# Side-chain changes in a minibinder for a PadR family regulator

The target is a PadR family transcriptional regulator from Halobacteria.

Target sequence: MSGKWLRSGLRRDICVVVAGADEPTAQECKAALESRYDDRIEPKTFYGALDALTDAGYLDQWADGLHDRYRLTDAGKRTLREQYAWMRDILD

Starting binder sequence: NPAIERAQREMRKSYRQIVSYADLVDNAIEDPGSVSPEKFRLYVEELIAAIETFQEASAALEALLAAQ

Folding the sequences together gives this model.
């Protein structure tokens, strides 16, 4: 069965933002998504999703002062690419 | 030092909460009516709680550094 992060638009979109940025902070990710959505994301919802992705092994996290920075793991890259390929195959 | 690392981690986690809830409060002030009074009170309460956690973690770190 599919993993639960694939059933969440927010978790997918976090992975997309992290993939497109240069090792962003959580705040940079949240701001980029809020700009894309033209709406605010509740902090507990956003950080819950971010922490779930990290705990599941889709994101690496490390400290940079008072911030944490993120990047996709190999598993995160592979899973995101598989979802992209599925969408591309359907829409093309 | 694990205790120092733990205090630093709590500071980072509470800091991201401070930034996020402060932003929500700022937005509510700039756009009155964008949130209910109950939601506004919740954001202020969450901001205060995050500041308290940050202060506790900061005090713990300070004590640990002084003990070195």
């Amino acid at each position: 069965m599919s993993g639960k992060w694939l059933r969440s638009g927010l978790r997918r979109d976090i992975c997309v933002v992290v993939a497109g940025a240069d090792e962003p902070t959580a705040q940079e990710c949240k701001a980029a998504l809020e700009s894309r959505y033209d709406d605010r994301i509740e902090p507990k919802t956003f950080y819950g999703a971010l922490d779930a992705l990290t705990d599941a092994g889709y994101l690496d996290q490390w400290a940079d002062g008072l911030h944490d920075r993120y990047r996709l793991t190999d598993a995160g890259k592979r899973t995101l690419r598989e979802q992209y390929a599925w969408m591309r195959d359907i829409l093309d | 030092n694990p205790a120092i690392e733990r205090a630093q981690r709590e500071m980072r986690k509470s800091y991201r909460q401070i930034v996020s809830y402060a932003d929500l409060v700022d937005n509510a002030i700039e756009d009155p009516g964008s949130v209910s009074p109950e939601k506004f009170r919740l954001y202020v309460e969450e901001l205060i709680a995050a500041i308290e956690t940050f202060q506790e973690a900061s005090a713990a770190l300070e004590a640990l550094l002084a003990a070195q």

All structures and outcomes here are computed predictions, not measurements, and real binding may differ.

1. How does the binder fare with R12A+Y43F? The calculation strongly disfavors this variant, so the starting design stays. In binder helix 1, R12 lies against target A63 and L66 and forms a salt bridge with D68; in helix 2, Y43 hydrogen-bonds to target E42. The variant cannot be placed reliably, but losing the charge and the hydroxyl plausibly removes those polar links.

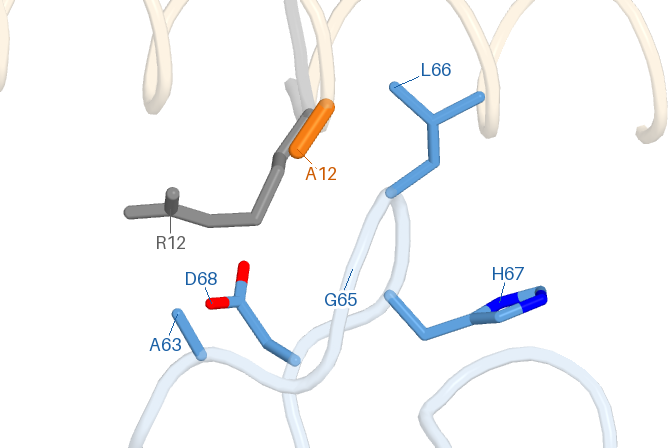
R12A beside target A63, L66, H67 and D68, with the old side chain gray, the new one orange and target residues blue. These views use one predicted model apiece and draw its polar contacts as dashes; a bond that most other predictions lack is treated as absent in the text.

2. What follows from V19S+F54V, one change in each helix? The pair is strongly disfavored and set aside. Binder V19 originally rests against target Q27, and binder F54 against target L66. Smaller side chains may leave these surfaces less covered, although the new arrangement is uncertain.

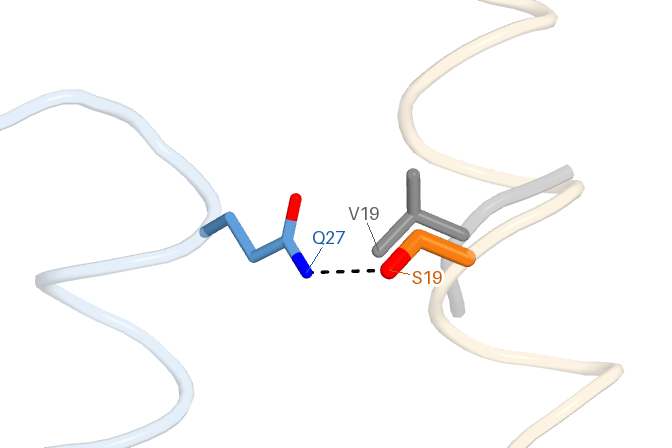
V19S near target Q27.

3. Does R16E+K39T improve the design? No, it is disfavored. Binder R16, in helix 1, touches target Y47 and pairs with D51, while K39, in helix 2, pairs with target E42. The new contacts are unresolved, but neither replacement can keep its salt bridge, and glutamate might repel D51.

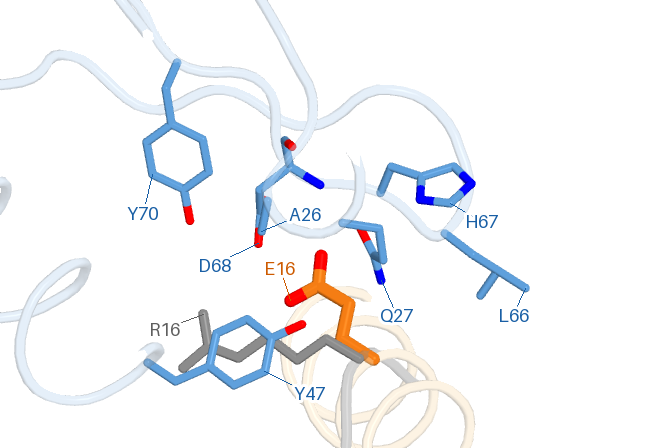
R16E with target Q27, Y47, H67 and D68.

4. What about M11F+R16H, both in helix 1? The calculation disfavors this variant too. A rigid ring replaces the flexible methionine beside target L66, and a shorter, mostly neutral histidine replaces the arginine that reaches target D51. Without a dependable model of the complex, either could be responsible.

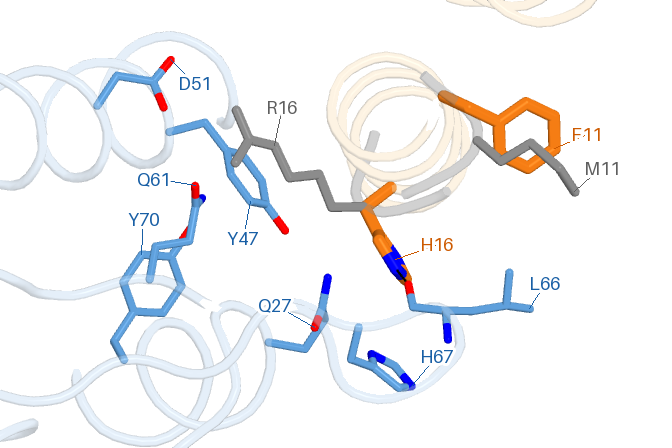
R16H and M11F with target Y47, D51 and L66.

5. How is M11Y+L24V+N27W judged? It is heavily disfavored. Along binder helix 1, M11 meets target L66, L24 lies against target R40 and P43, and N27 only grazes R40. Valine may be too short or the new rings too bulky, but the variant's position is too uncertain to tell.

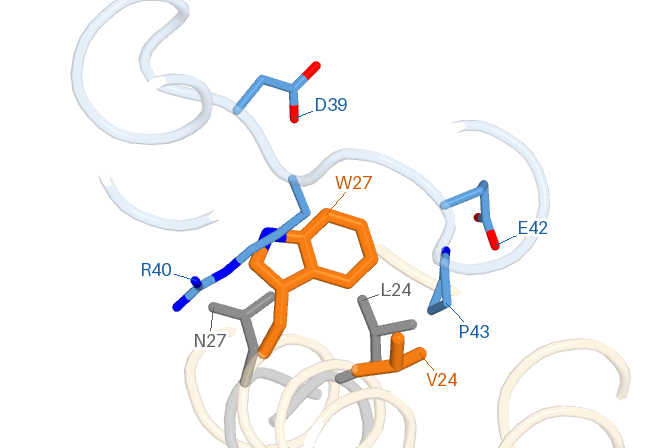
N27W and L24V near target R40, E42 and P43.

6. What does Y15S+R16G+N27L do in helix 1? The result is strongly disfavored. It removes the binder ring that covers target L66 and H67, along with the side chain that meets target Y47 and D51. Glycine may also loosen the helix. No trustworthy placement shows what the new leucine does near target R40.

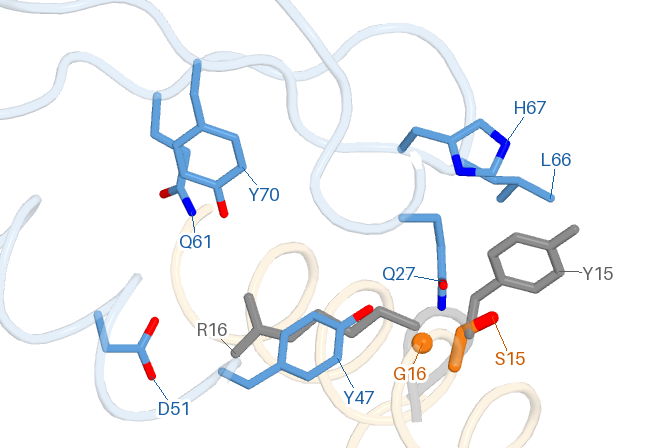
R16G and Y15S with target Y47, D51, L66 and H67.

7. Is Y15V+N27D preferred to the starting design? No, the calculation disfavors it by a wide margin. Aspartate could in principle attract target R40, but valine offers target L66 and H67 much less surface than tyrosine. That loss is a possible cause, though the changes are not separated and the new geometry is unclear.

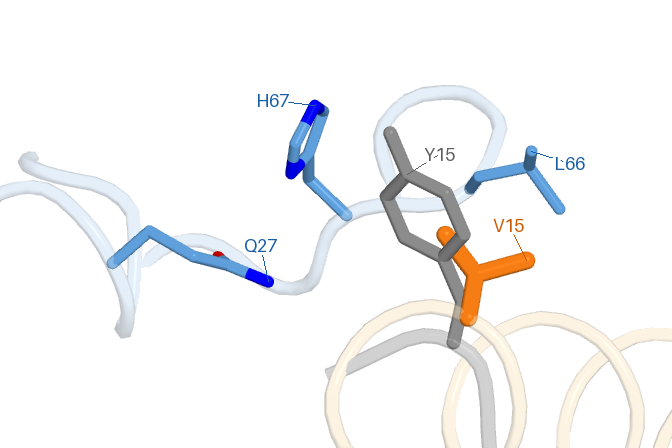
Y15V beside target Q27, L66 and H67.

8. Where does Y21Q+L24K+N27W stand? This helix 1 variant is strongly disfavored. Binder Y21 and L24 both lean on target P43, whose nonpolar ring probably suits them better than it does polar replacements. Lysine might also repel target R40, though the model settles on no clear arrangement.

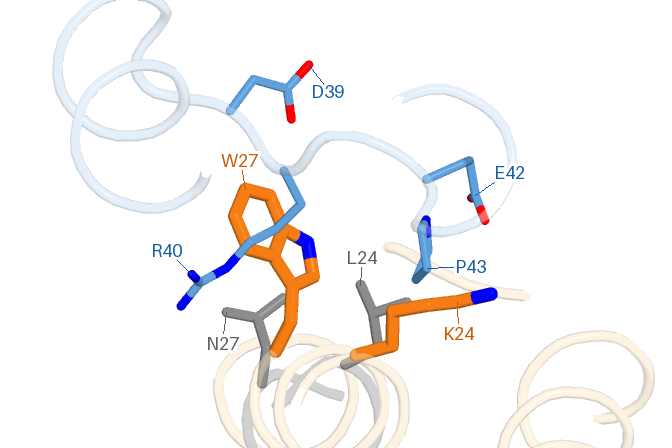
N27W and L24K with target R40, E42 and P43.

9. What is the effect of E46R alone, in helix 2? This single change is strongly disfavored. Binder E46 forms a salt bridge with target K44, and arginine would turn that attraction into repulsion. Although the variant's contacts are unknown, the result suggests that an acidic side chain matters here.

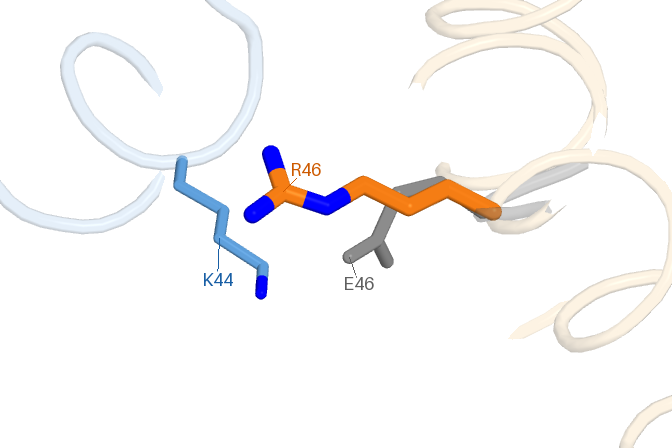
E46R beside target K44.

10. How does S20D+N27Y+Y43D compare? It is disfavored, leaving the start as the best design so far. Binder S20, in helix 1, fits against target P43 and hydrogen-bonds to Y47. Aspartate may be hard to bury there, and at binder position 43 it could repel target E42. None of the new side chains can be located with confidence.

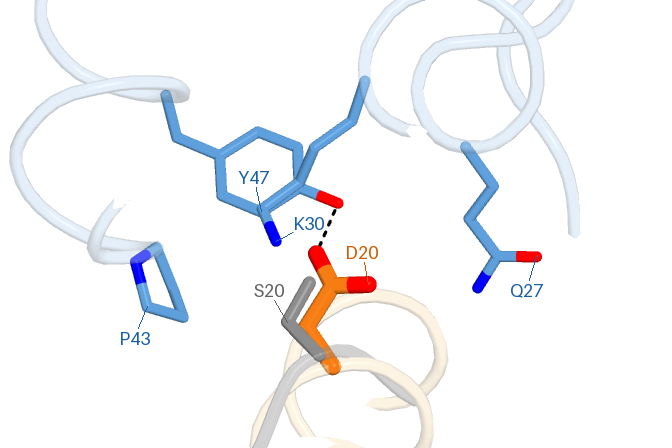
S20D among target Q27, K30, P43 and Y47.

11. What happens with D26R, in helix 1? The calculation favors it, and it becomes the best design so far. Binder D26 has no consistent target partner, whereas R26 sits near target R40. Like charges ordinarily repel, so the contacts do not explain the gain.

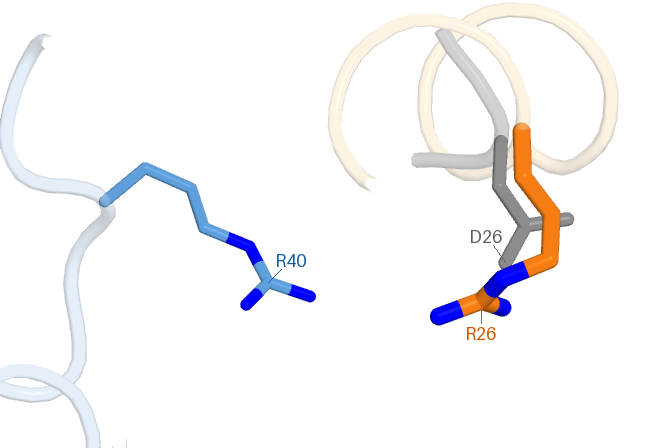
D26R near target R40.

12. Does adding R16Y+V19A help? No, the combination is strongly disfavored. Tyrosine cannot keep binder R16's salt bridge to target D51, and alanine trims a valine that now only brushes target Q27. With no reliable structure and both changes made together, neither can be judged on its own.

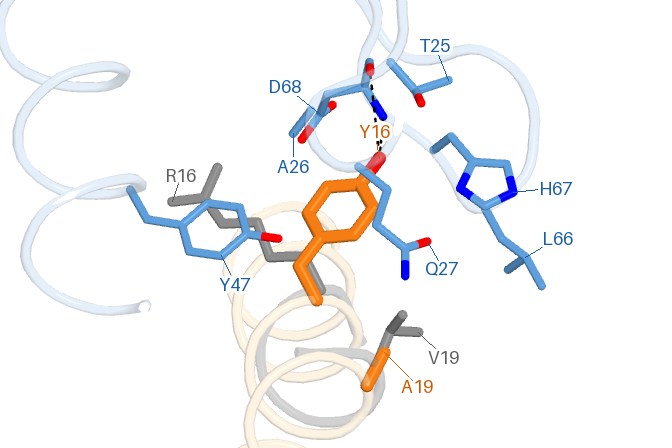
R16Y and V19A with target A26, Q27, Y47 and H67.

13. What comes of K13A+Y15A+R26M, all in helix 1? The calculation strongly disfavors it, so R26 stays. Binder K13 has no regular partner, but Y15 covers target L66, and shrinking that ring again accompanies a poor result. Giving up the favored arginine may contribute too; the new contacts remain undetermined.

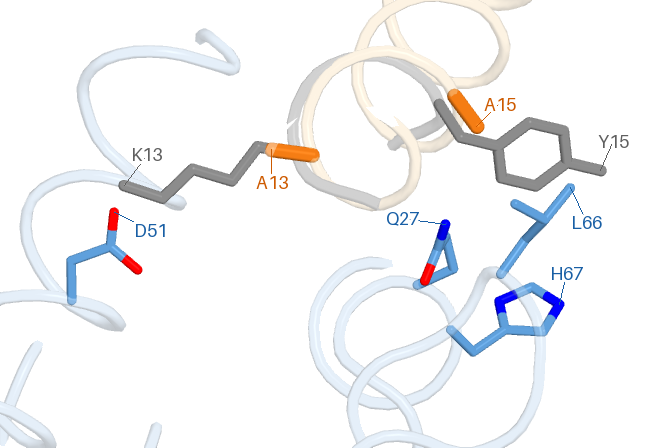
Y15A and K13A with target D51, L66 and H67.

14. How does the design respond to R12M+D23E? This variant is heavily disfavored. Binder R12 runs along target A63, L66 and H67 and pairs with D68, while D23, further along helix 1, pairs with target R40. The variant has no clear placement, but as in variant 1, losing the charge at position 12 is a plausible cause.

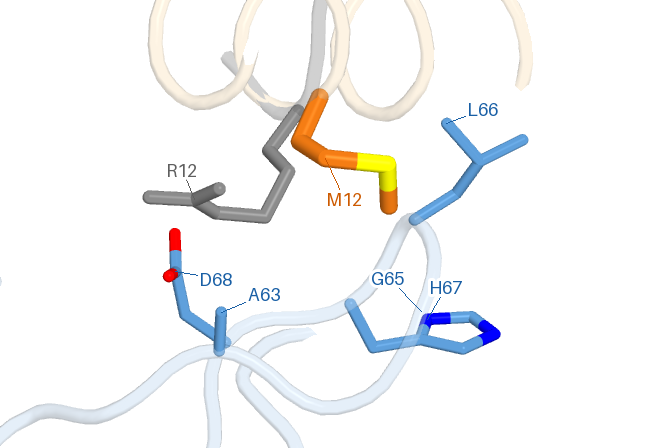
R12M beside target A63, L66, H67 and D68.

15. What does N27E+L42H bring, with one change per helix? It is favored, and both changes carry forward. Binder position 27 trades a hydrogen bond with target R40 for a salt bridge. Binder H42 hydrogen-bonds to target E42, where leucine had no lasting contact. Target E42 also gains binder Y21 as a partner while losing its polar links to binder K39 and Y43, so the benefit may involve a wider rearrangement.

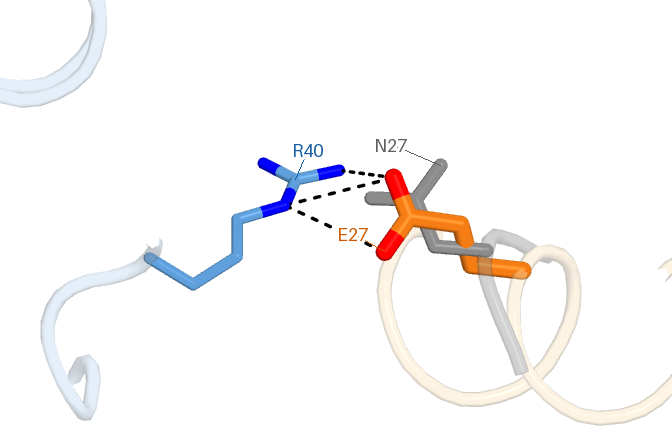
N27E beside target R40.

16. Is Y21T+E46N an improvement? No, it is strongly disfavored. Binder Y21 now spans target E42, P43 and K44, hydrogen-bonding to E42 and the K44 backbone, while binder E46 pairs with K44. The new geometry is uncertain, but threonine lacks tyrosine's reach and asparagine lacks glutamate's charge.

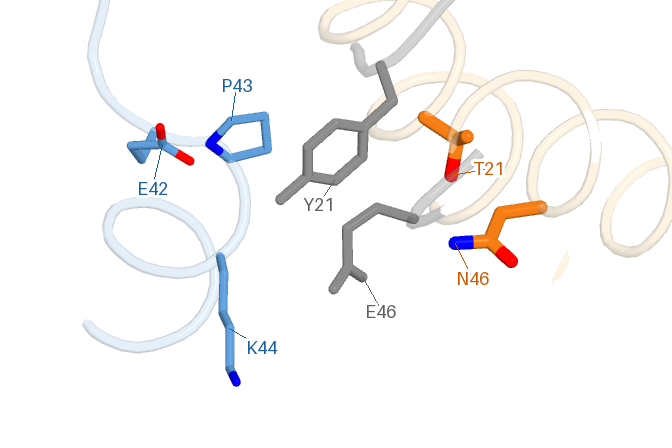
Y21T and E46N with target E42, P43 and K44.

17. How does Q17L+V19E+H42D fare? Favored by the calculation, it becomes the best design so far. In binder helix 1, L17 settles against target Y47, which glutamine only skimmed, and E19 hydrogen-bonds to target H67, where valine had lost regular contact. These gains may outweigh the hydrogen bonds lost between binder H42 and target E42, and between binder S20 and target Y47.

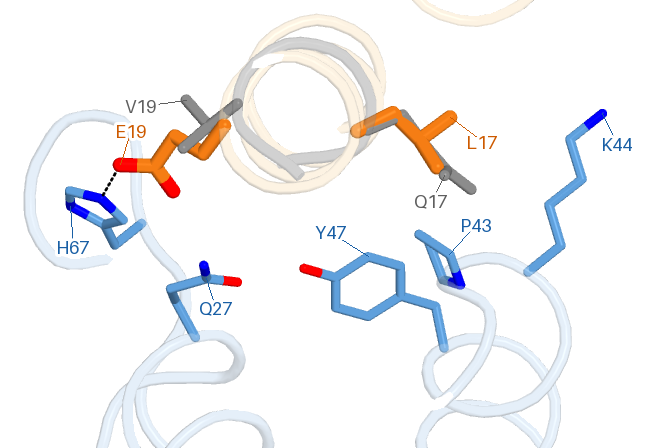
Q17L and V19E with target Q27, P43, Y47 and H67.

18. What is the outcome of R16Y+D42H? The pair is favored and kept. Binder Y16 gives up arginine's salt bridge to target D51 but nestles among target A26, Q27, K30, P43 and Y47, hydrogen-bonding to the P43 backbone. Binder H42 regains the bond to target E42 that aspartate lacked. Binder L17 shifts to target P43 and K44, and binder K13 meets target Y47. R16Y also appears in disfavored variant 12, so the accompanying residues seem to matter.

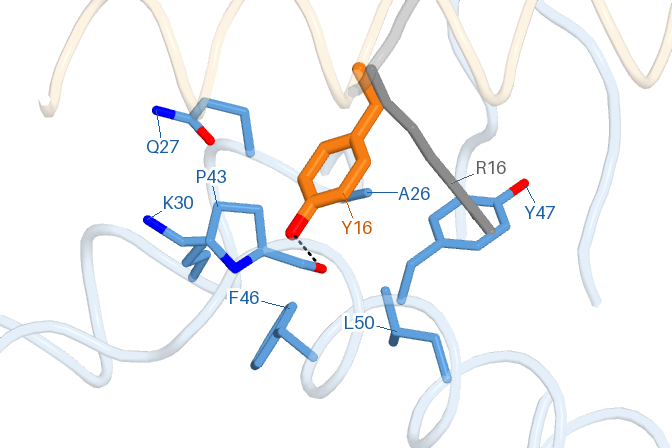
R16Y among target A26, Q27, K30, P43 and Y47.

Variant 18 is the best overall and is strongly favored over the start, with a confidently predicted interface. It carries R16Y+Q17L+V19E+D26R+N27E+L42H.

Final binder sequence: NPAIERAQREMRKSYYLIESYADLVREAIEDPGSVSPEKFRHYVEELIAAIETFQEASAALEALLAAQ

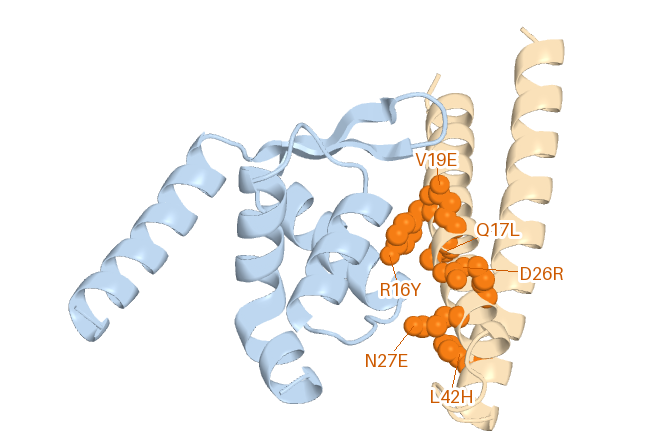
The final complex, with the target pale blue, the binder pale orange and side chains that differ from the start as orange spheres.

Against this target, the predictions favor an interface carried mainly by binder helix 1. Around target L66, H67 and D68, they favor a positive R12, an aromatic Y15 and a hydrogen-bonding E19, with nonpolar M11 and F54 alongside. Around target P43, they favor tyrosines at binder positions 16 and 21, leucines at 17 and 24, and a small serine at 20. Acidic binder residues suit the target's basic ones: D23 and E27 for target R40, and E46 for target K44. Binder H42 offers a hydrogen bond to target E42, and binder R26 is favored for no evident structural reason.

The predictions argue against reversing the charge at binder position 46, and against variants that neutralize R12 or shrink Y15, Y21 or F54. Only E46R and D26R are tested alone, so the other preferences are inferred from combined changes and modelled contacts.